# Fitting a minibinder to the helix, loops and strand edge of an Htaa domain

This site asks for two kinds of chemistry at once. A short helix and its neighboring loops present aromatic rings and methionines among charged side chains, while an adjacent strand offers backbone groups for hydrogen bonding. The target is an Htaa domain-containing protein from Nocardioides, and the 66-residue minibinder meets it with two helices, a long loop and a short strand.

Target sequence: MTSTTETDRAGAPAHGLRWGIKASFIDYVRRMPGGQGTIADGAVPVGTAEVLFTLDPTPPVGTSPGTTRAWAFAGDVRFAGHGGMMFVRLALPRLEVAPGGSARLTIEDPHQRPDAPRIPLVDLTLVQHPSPEAAADGVELWASDDVRLTAEGVALFNDVYAAGEPFEPLTVVVPIGSGTV

Starting binder: VSLEAILDYLKFFAQIVKDFAKKHSKKATEKLYKLLSEDFEEFLENDPNDVDGDGNGLTFRRKRRR

Each round alters the parent sequence, meaning the best design so far. All structures and effects come from comparing predicted complexes, and none has been measured.

## Round 1: E4→D + F60→Y

E4, in the binder's first helix, hydrogen bonds to target S24. F60, in its strand, pairs with the backbone of target G37 and lies against V29, R30, G35, Q36 and F79. When both substitutions are modeled, the complex is stabilized, and the variant becomes the parent sequence.

The shorter D4 hardly reaches target S24, and binder D8 takes over the hydrogen bond. Y60 keeps the strand pairing but leaves target G35 and F79, while binder N56 loses its bonds to the target backbone. These mixed changes do not readily explain the gain.

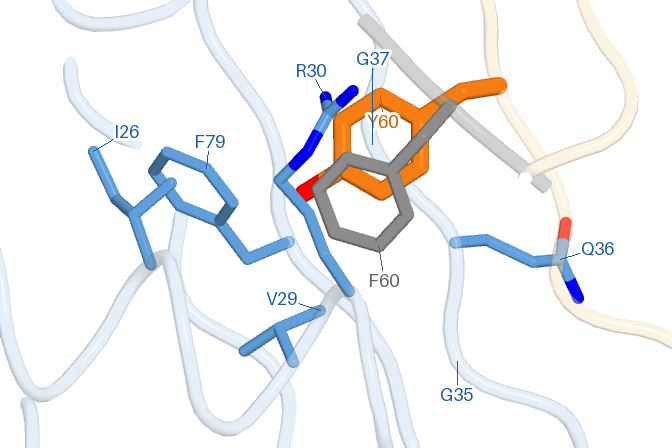
F60→Y beside target I26, V29, R30, G35, Q36, G37 and F79, with the old side chain gray, the new one orange and target residues blue. Each close-up shows one of several predicted models, with close polar atoms joined by dashes; only those that persist from model to model count as bonds in the text.

## Round 2: Y33→L + P48→G + L58→V + Y60→F

Binder Y33 has no lasting contact, P48 rests on target D27 and R31, L58 pairs with target I39, and Y60 covers target V29 and R30. For this variant, predicted binding deteriorates, so the parent stays.

G48 retains only a backbone bond to target R30. V58 reaches target V51 and F79 but loses its pairing, and F60 regains target G35 and F79. A more flexible, less anchored loop may outweigh the added packing.

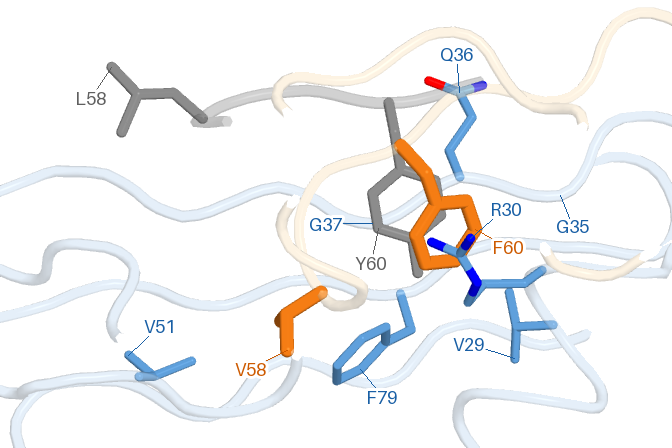
Y60→F and L58→V with target V29, R30, G35, Q36, G37, V51 and F79.

## Round 3: A5→L + I16→S

In the binder's first helix, A5 touches target D27, and I16 sits against target H82 and M85. Predicted affinity after these substitutions stands far below that of the parent, and both are dropped.

L5 spreads onto target S24, Y28 and R31, and binder D8 loses its hold on that serine. S16 no longer reaches target H82. Crowding at position 5 and a small polar group in a hydrophobic spot at 16 are both plausible costs.

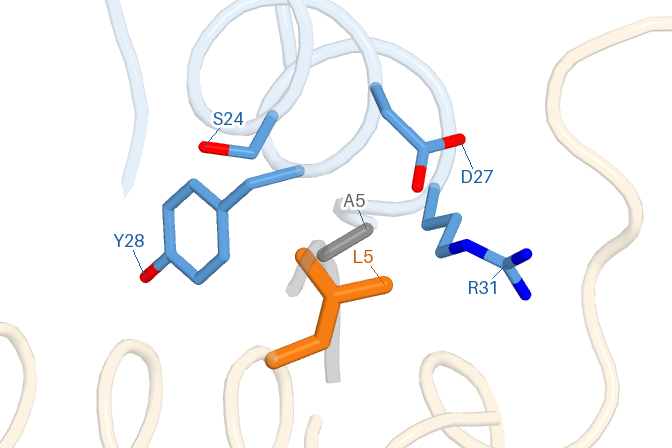
A5→L with target S24, D27, Y28 and R31.

## Round 4: Y9→F + Y60→F

Binder Y9, in the first helix, meets target Y28 and H82, while Y60 lies along target Q36 and G37. If both hydroxyls are removed, the computed verdict is impairment, and the parent is kept.

F9 has the same partners, F60 recovers target G35 and F79, and binder N56 regains its hydrogen bonds. Binder D8 and R62 lose packing with target S24 and M32, respectively. The contacts give no clear cause, and either hydroxyl could matter.

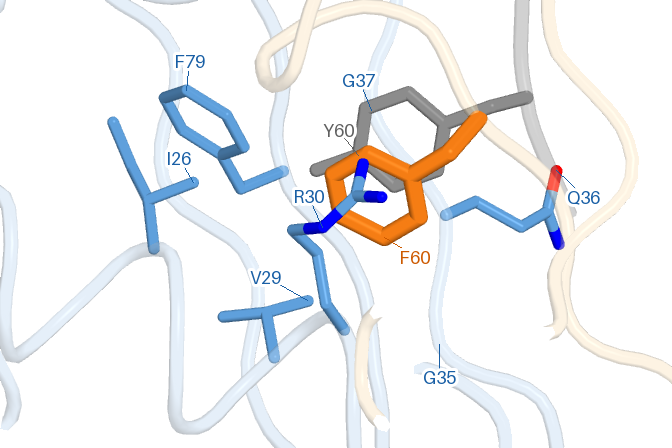
Y60→F with target I26, V29, R30, G35, Q36, G37 and F79.

## Round 5: V1→Q + L58→Q + T59→S + R64→F

These binder loop residues touch target R31, I39, T38 and P33, respectively. Applied to the parent, the set is predicted to disfavor binding strongly and is discarded.

The binder shifts on the target. Q58 and S59 lose steady contact, F64 settles among target I26, V29, G37, I39 and F79, and binder Y60 leaves target V29 and Q36. The new ring may compete for the surface that Y60 occupies, just as the loop loses its leucine anchor.

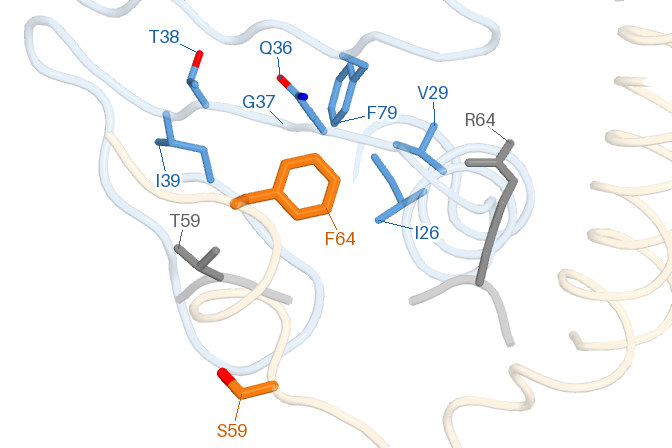
R64→F and T59→S, with the old binder laid onto the new pose, beside target I26, V29, Q36, G37, T38, I39 and F79.

## Round 6: F20→V

F20, in the binder's first helix, only grazes target M85. Engineered into the parent, valine loosens predicted binding and is not retained.

V20 is similarly peripheral, but binder Q15 loses target N158. The ring may help position the helix, or the β-branched valine may suit a helix poorly.

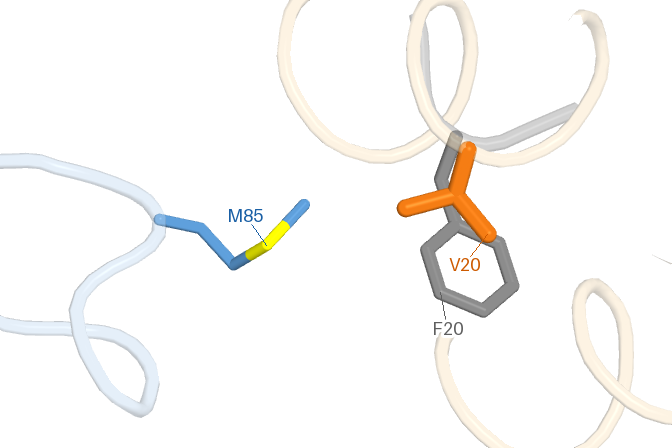
F20→V with target M85.

## Round 7: Y9→L

Binder Y9 lays its ring against target Y28 and H82. When leucine is modeled there, the complex is greatly destabilized, so tyrosine stays.

L9 keeps target Y28 but exchanges H82 for M32, which binder D39 and F43 now touch as well. This single substitution suggests that a flat ring spanning the two target rings is worth more than extra contact with methionine.

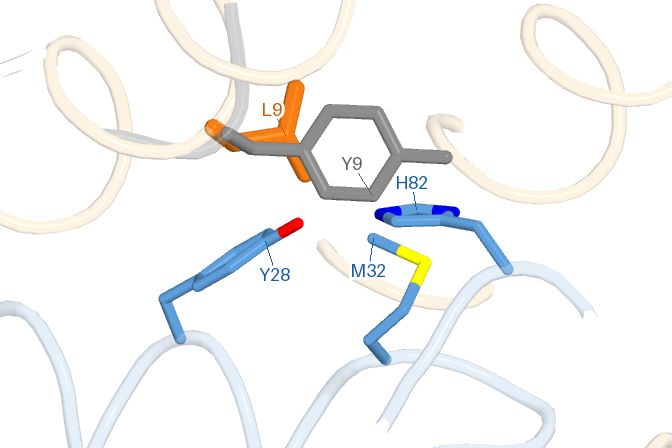
Y9→L with target Y28, M32 and H82.

## Round 8: Y9→F + V17→F + N49→D + Y60→F

Binder Y9 contacts target Y28 and H82, and Y60 pairs with target G37. Binder V17 has no steady partner, while N49 brushes target R30 and T48. For this variant, binding is expected to weaken, and the parent stands.

D49 forms a salt bridge with target R30, and F17 stays off the interface. F9 and F60 behave as in round 4, so the bridge apparently fails to offset the cost of that pair, although F17 could add a penalty of its own.

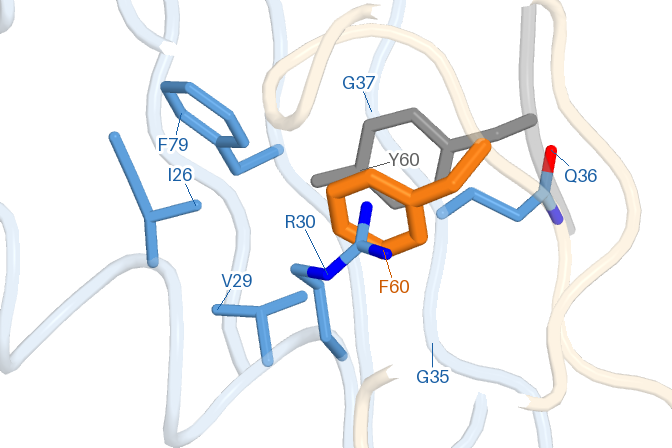
Y60→F among target I26, V29, R30, G35, Q36, G37 and F79.

## Round 9: K11→V + I16→L

From the binder's first helix, K11 leans on target V160 and I16 on target H82 and M85. Computed affinity after the pair falls far below the parent's, and neither is kept.

V11 scarcely reaches target V160, and L16 abandons its partners for target N158. Binder D19 also approaches the like-charged target D159. Leucine branches differently from isoleucine, which, together with the shorter residue at 11, may seat the helix less well.

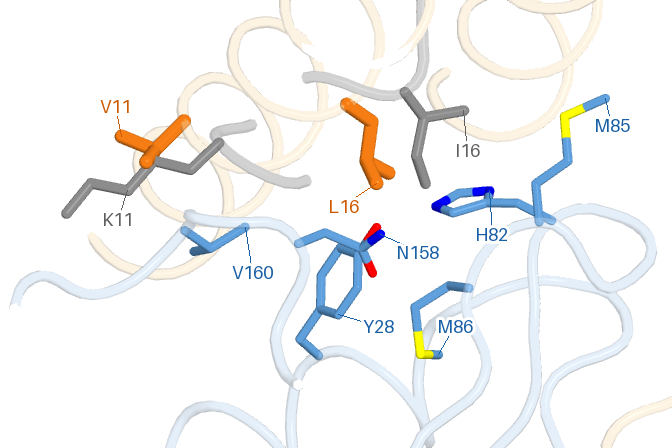
I16→L and K11→V with target Y28, H82, M85, M86, N158 and V160.

## Round 10: S2→I

S2, at the start of the binder's first helix, makes only glancing contact with target D27. If isoleucine is introduced, the predicted verdict is improvement, and I2 enters the parent sequence.

I2 replaces binder V1 against target R31, and binder F43 gains target M32. Arginine has an aliphatic stem beneath its charged tip, and isoleucine probably covers that stem better than a terminal valine can.

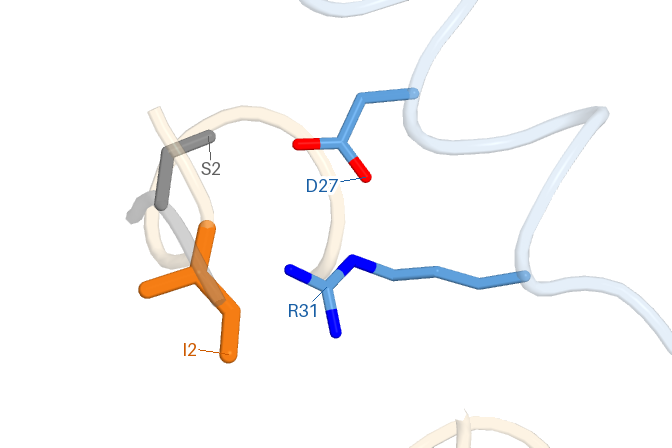
S2→I with target D27 and R31.

## Round 11: D8→I + R64→K

Binder D8, in the first helix, hydrogen bonds to target S24, Y161 and the backbone of F25. R64, in the binder's tail, rests on target P33. Applied together, the substitutions disfavor modeled binding and are set aside.

I8 touches target S24 and Y28, but its side chain cannot hydrogen bond. Binder F12 loses target Y161, and K64 only skims target P33. Losing the aspartate's polar network is the likelier cost, though it is not tested alone.

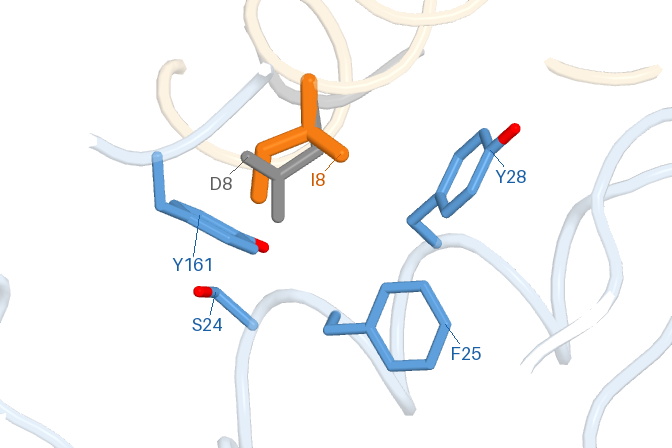
D8→I with target S24, F25, Y28 and Y161.

## Round 12: N49→Y + T59→R

In the binder's long loop, N49 just reaches target R30, and T59 lies against target T38. Built into the parent, this pair greatly loosens predicted binding and is rejected.

Y49 leans on target R30, while R59 turns toward target I39 and P45. Binder L58 gains target F79 but loses its backbone bond to I39, and binder P48 and V51 lose packing too. The bulkier side chains seem to pull the loop out of place.

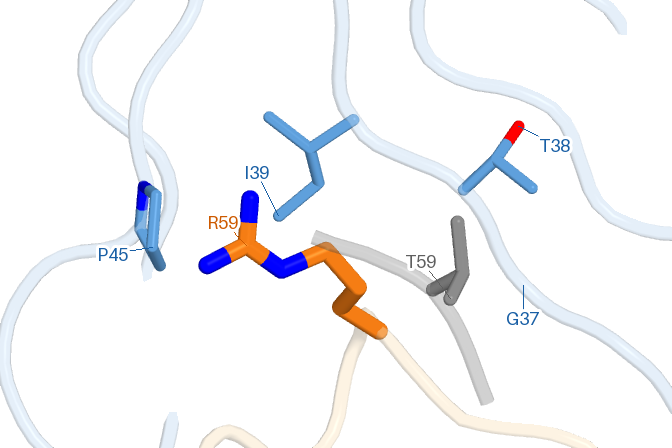
T59→R with target G37, T38, I39 and P45.

## Round 13: V1→Y + L36→M

Binder V1 now only grazes target D27, and L36, in the second helix, contacts target H82. When the pair is modeled, the complex is essentially unaffected, and the parent is retained.

Y1 remains marginal and M36 keeps target H82, suggesting that a similarly sized hydrophobic side chain can do the leucine's job.

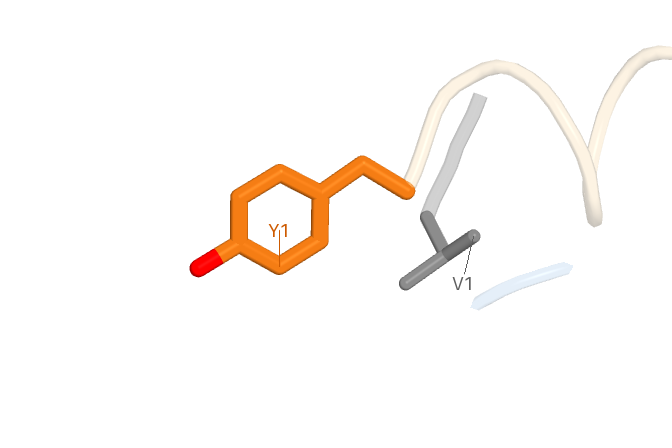
V1→Y, with no target residue close enough to be drawn.

## Round 14: K11→R + F13→M + Y60→F + R61→K

In the binder's first helix, K11 touches target V160 and F13 has no steady partner. In its strand, Y60 pairs with target G37 and R61 hydrogen bonds to target Q36. For this variant, predicted binding improves, and all four substitutions are carried forward.

R11 keeps target V160, M13 stays off the interface, and K61 touches target Q36 without the hydrogen bond. F60 regains target G35 and F79, and binder N56 returns to target P45, V46 and G47, although binder D8 loses its bonds to target S24 and F25. Y60→F also appears in three variants predicted to be weaker, so its value may depend on context, or the gain may come from its companions.

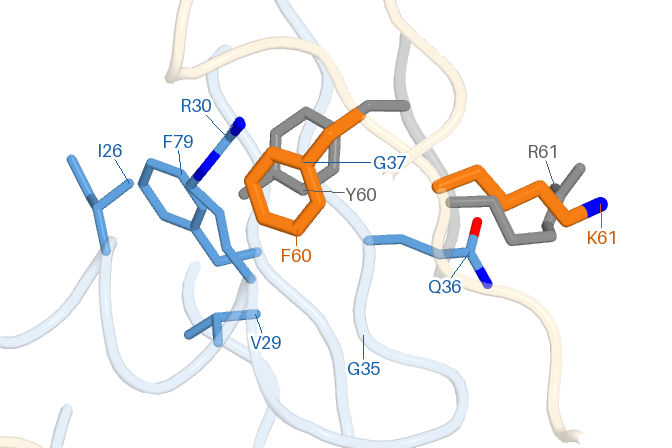
Y60→F and R61→K with target I26, V29, R30, G35, Q36, G37 and F79.

## Round 15: V1→E

Binder V1 sits at the fringe of target D27 and R31. Predicted affinity after the substitution stands about level with that of the parent, which is kept.

E1 comes near the like charge of target D27 at no evident cost, perhaps because an exposed terminus is mobile and well screened by water.

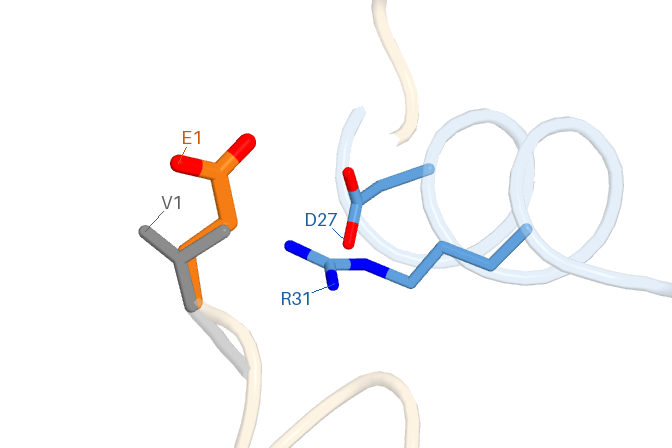
V1→E with target D27 and R31.

## The resulting design

The best design comes from round 14 and is predicted to bind far better than the start. It carries S2→I + E4→D + K11→R + F13→M + R61→K, with position 60 back at phenylalanine.

Final binder: VILDAILDYLRFMAQIVKDFAKKHSKKATEKLYKLLSEDFEEFLENDPNDVDGDGNGLTFKRKRRR

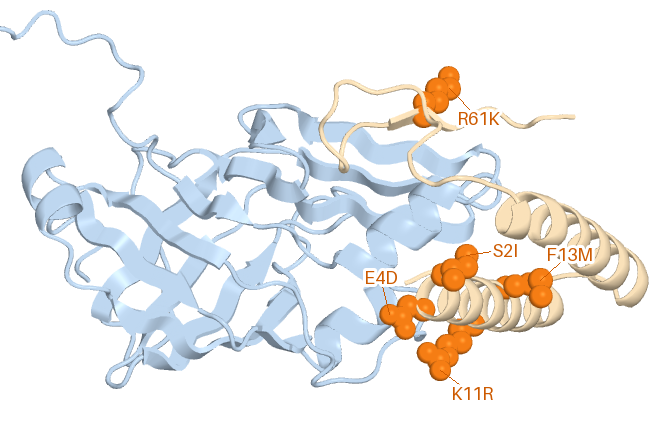
The whole final complex, with the target pale blue, the binder pale orange and side chains that differ from the start as orange spheres.

## What this target wants from a binder

Along the binder's first helix, the predictions favor closely matched shapes. Single substitutions support isoleucine at 2 against target R31, tyrosine over leucine at 9 against target Y28 and H82, and phenylalanine over valine at 20. Combined substitutions suggest, less firmly, a hydrogen-bonding aspartate at 8, a long side chain at 11 to reach target V160, and isoleucine at 16 against target H82 and M85. Binder F12 is never varied, but its place among target F25, Y28, M86, F157 and Y161 makes it a likely anchor.

In the binder's loop and strand, the favored designs keep P48, L58 and T59, with an aromatic ring at 60 whose backbone pairs with target G37. Binder R62 extends that pairing to target G35 and G34. Position 1 appears permissive, and 36 accepts methionine.

The predictions disfavor variants that shrink or reshape the helix's contact residues, strip the polar group from 8, or put bulky groups at 49 and 59 or a competing ring at 64. Several of these gain new contacts yet lose predicted affinity, so added packing seems worthwhile mainly when the helix stays seated and the backbone pairing survives.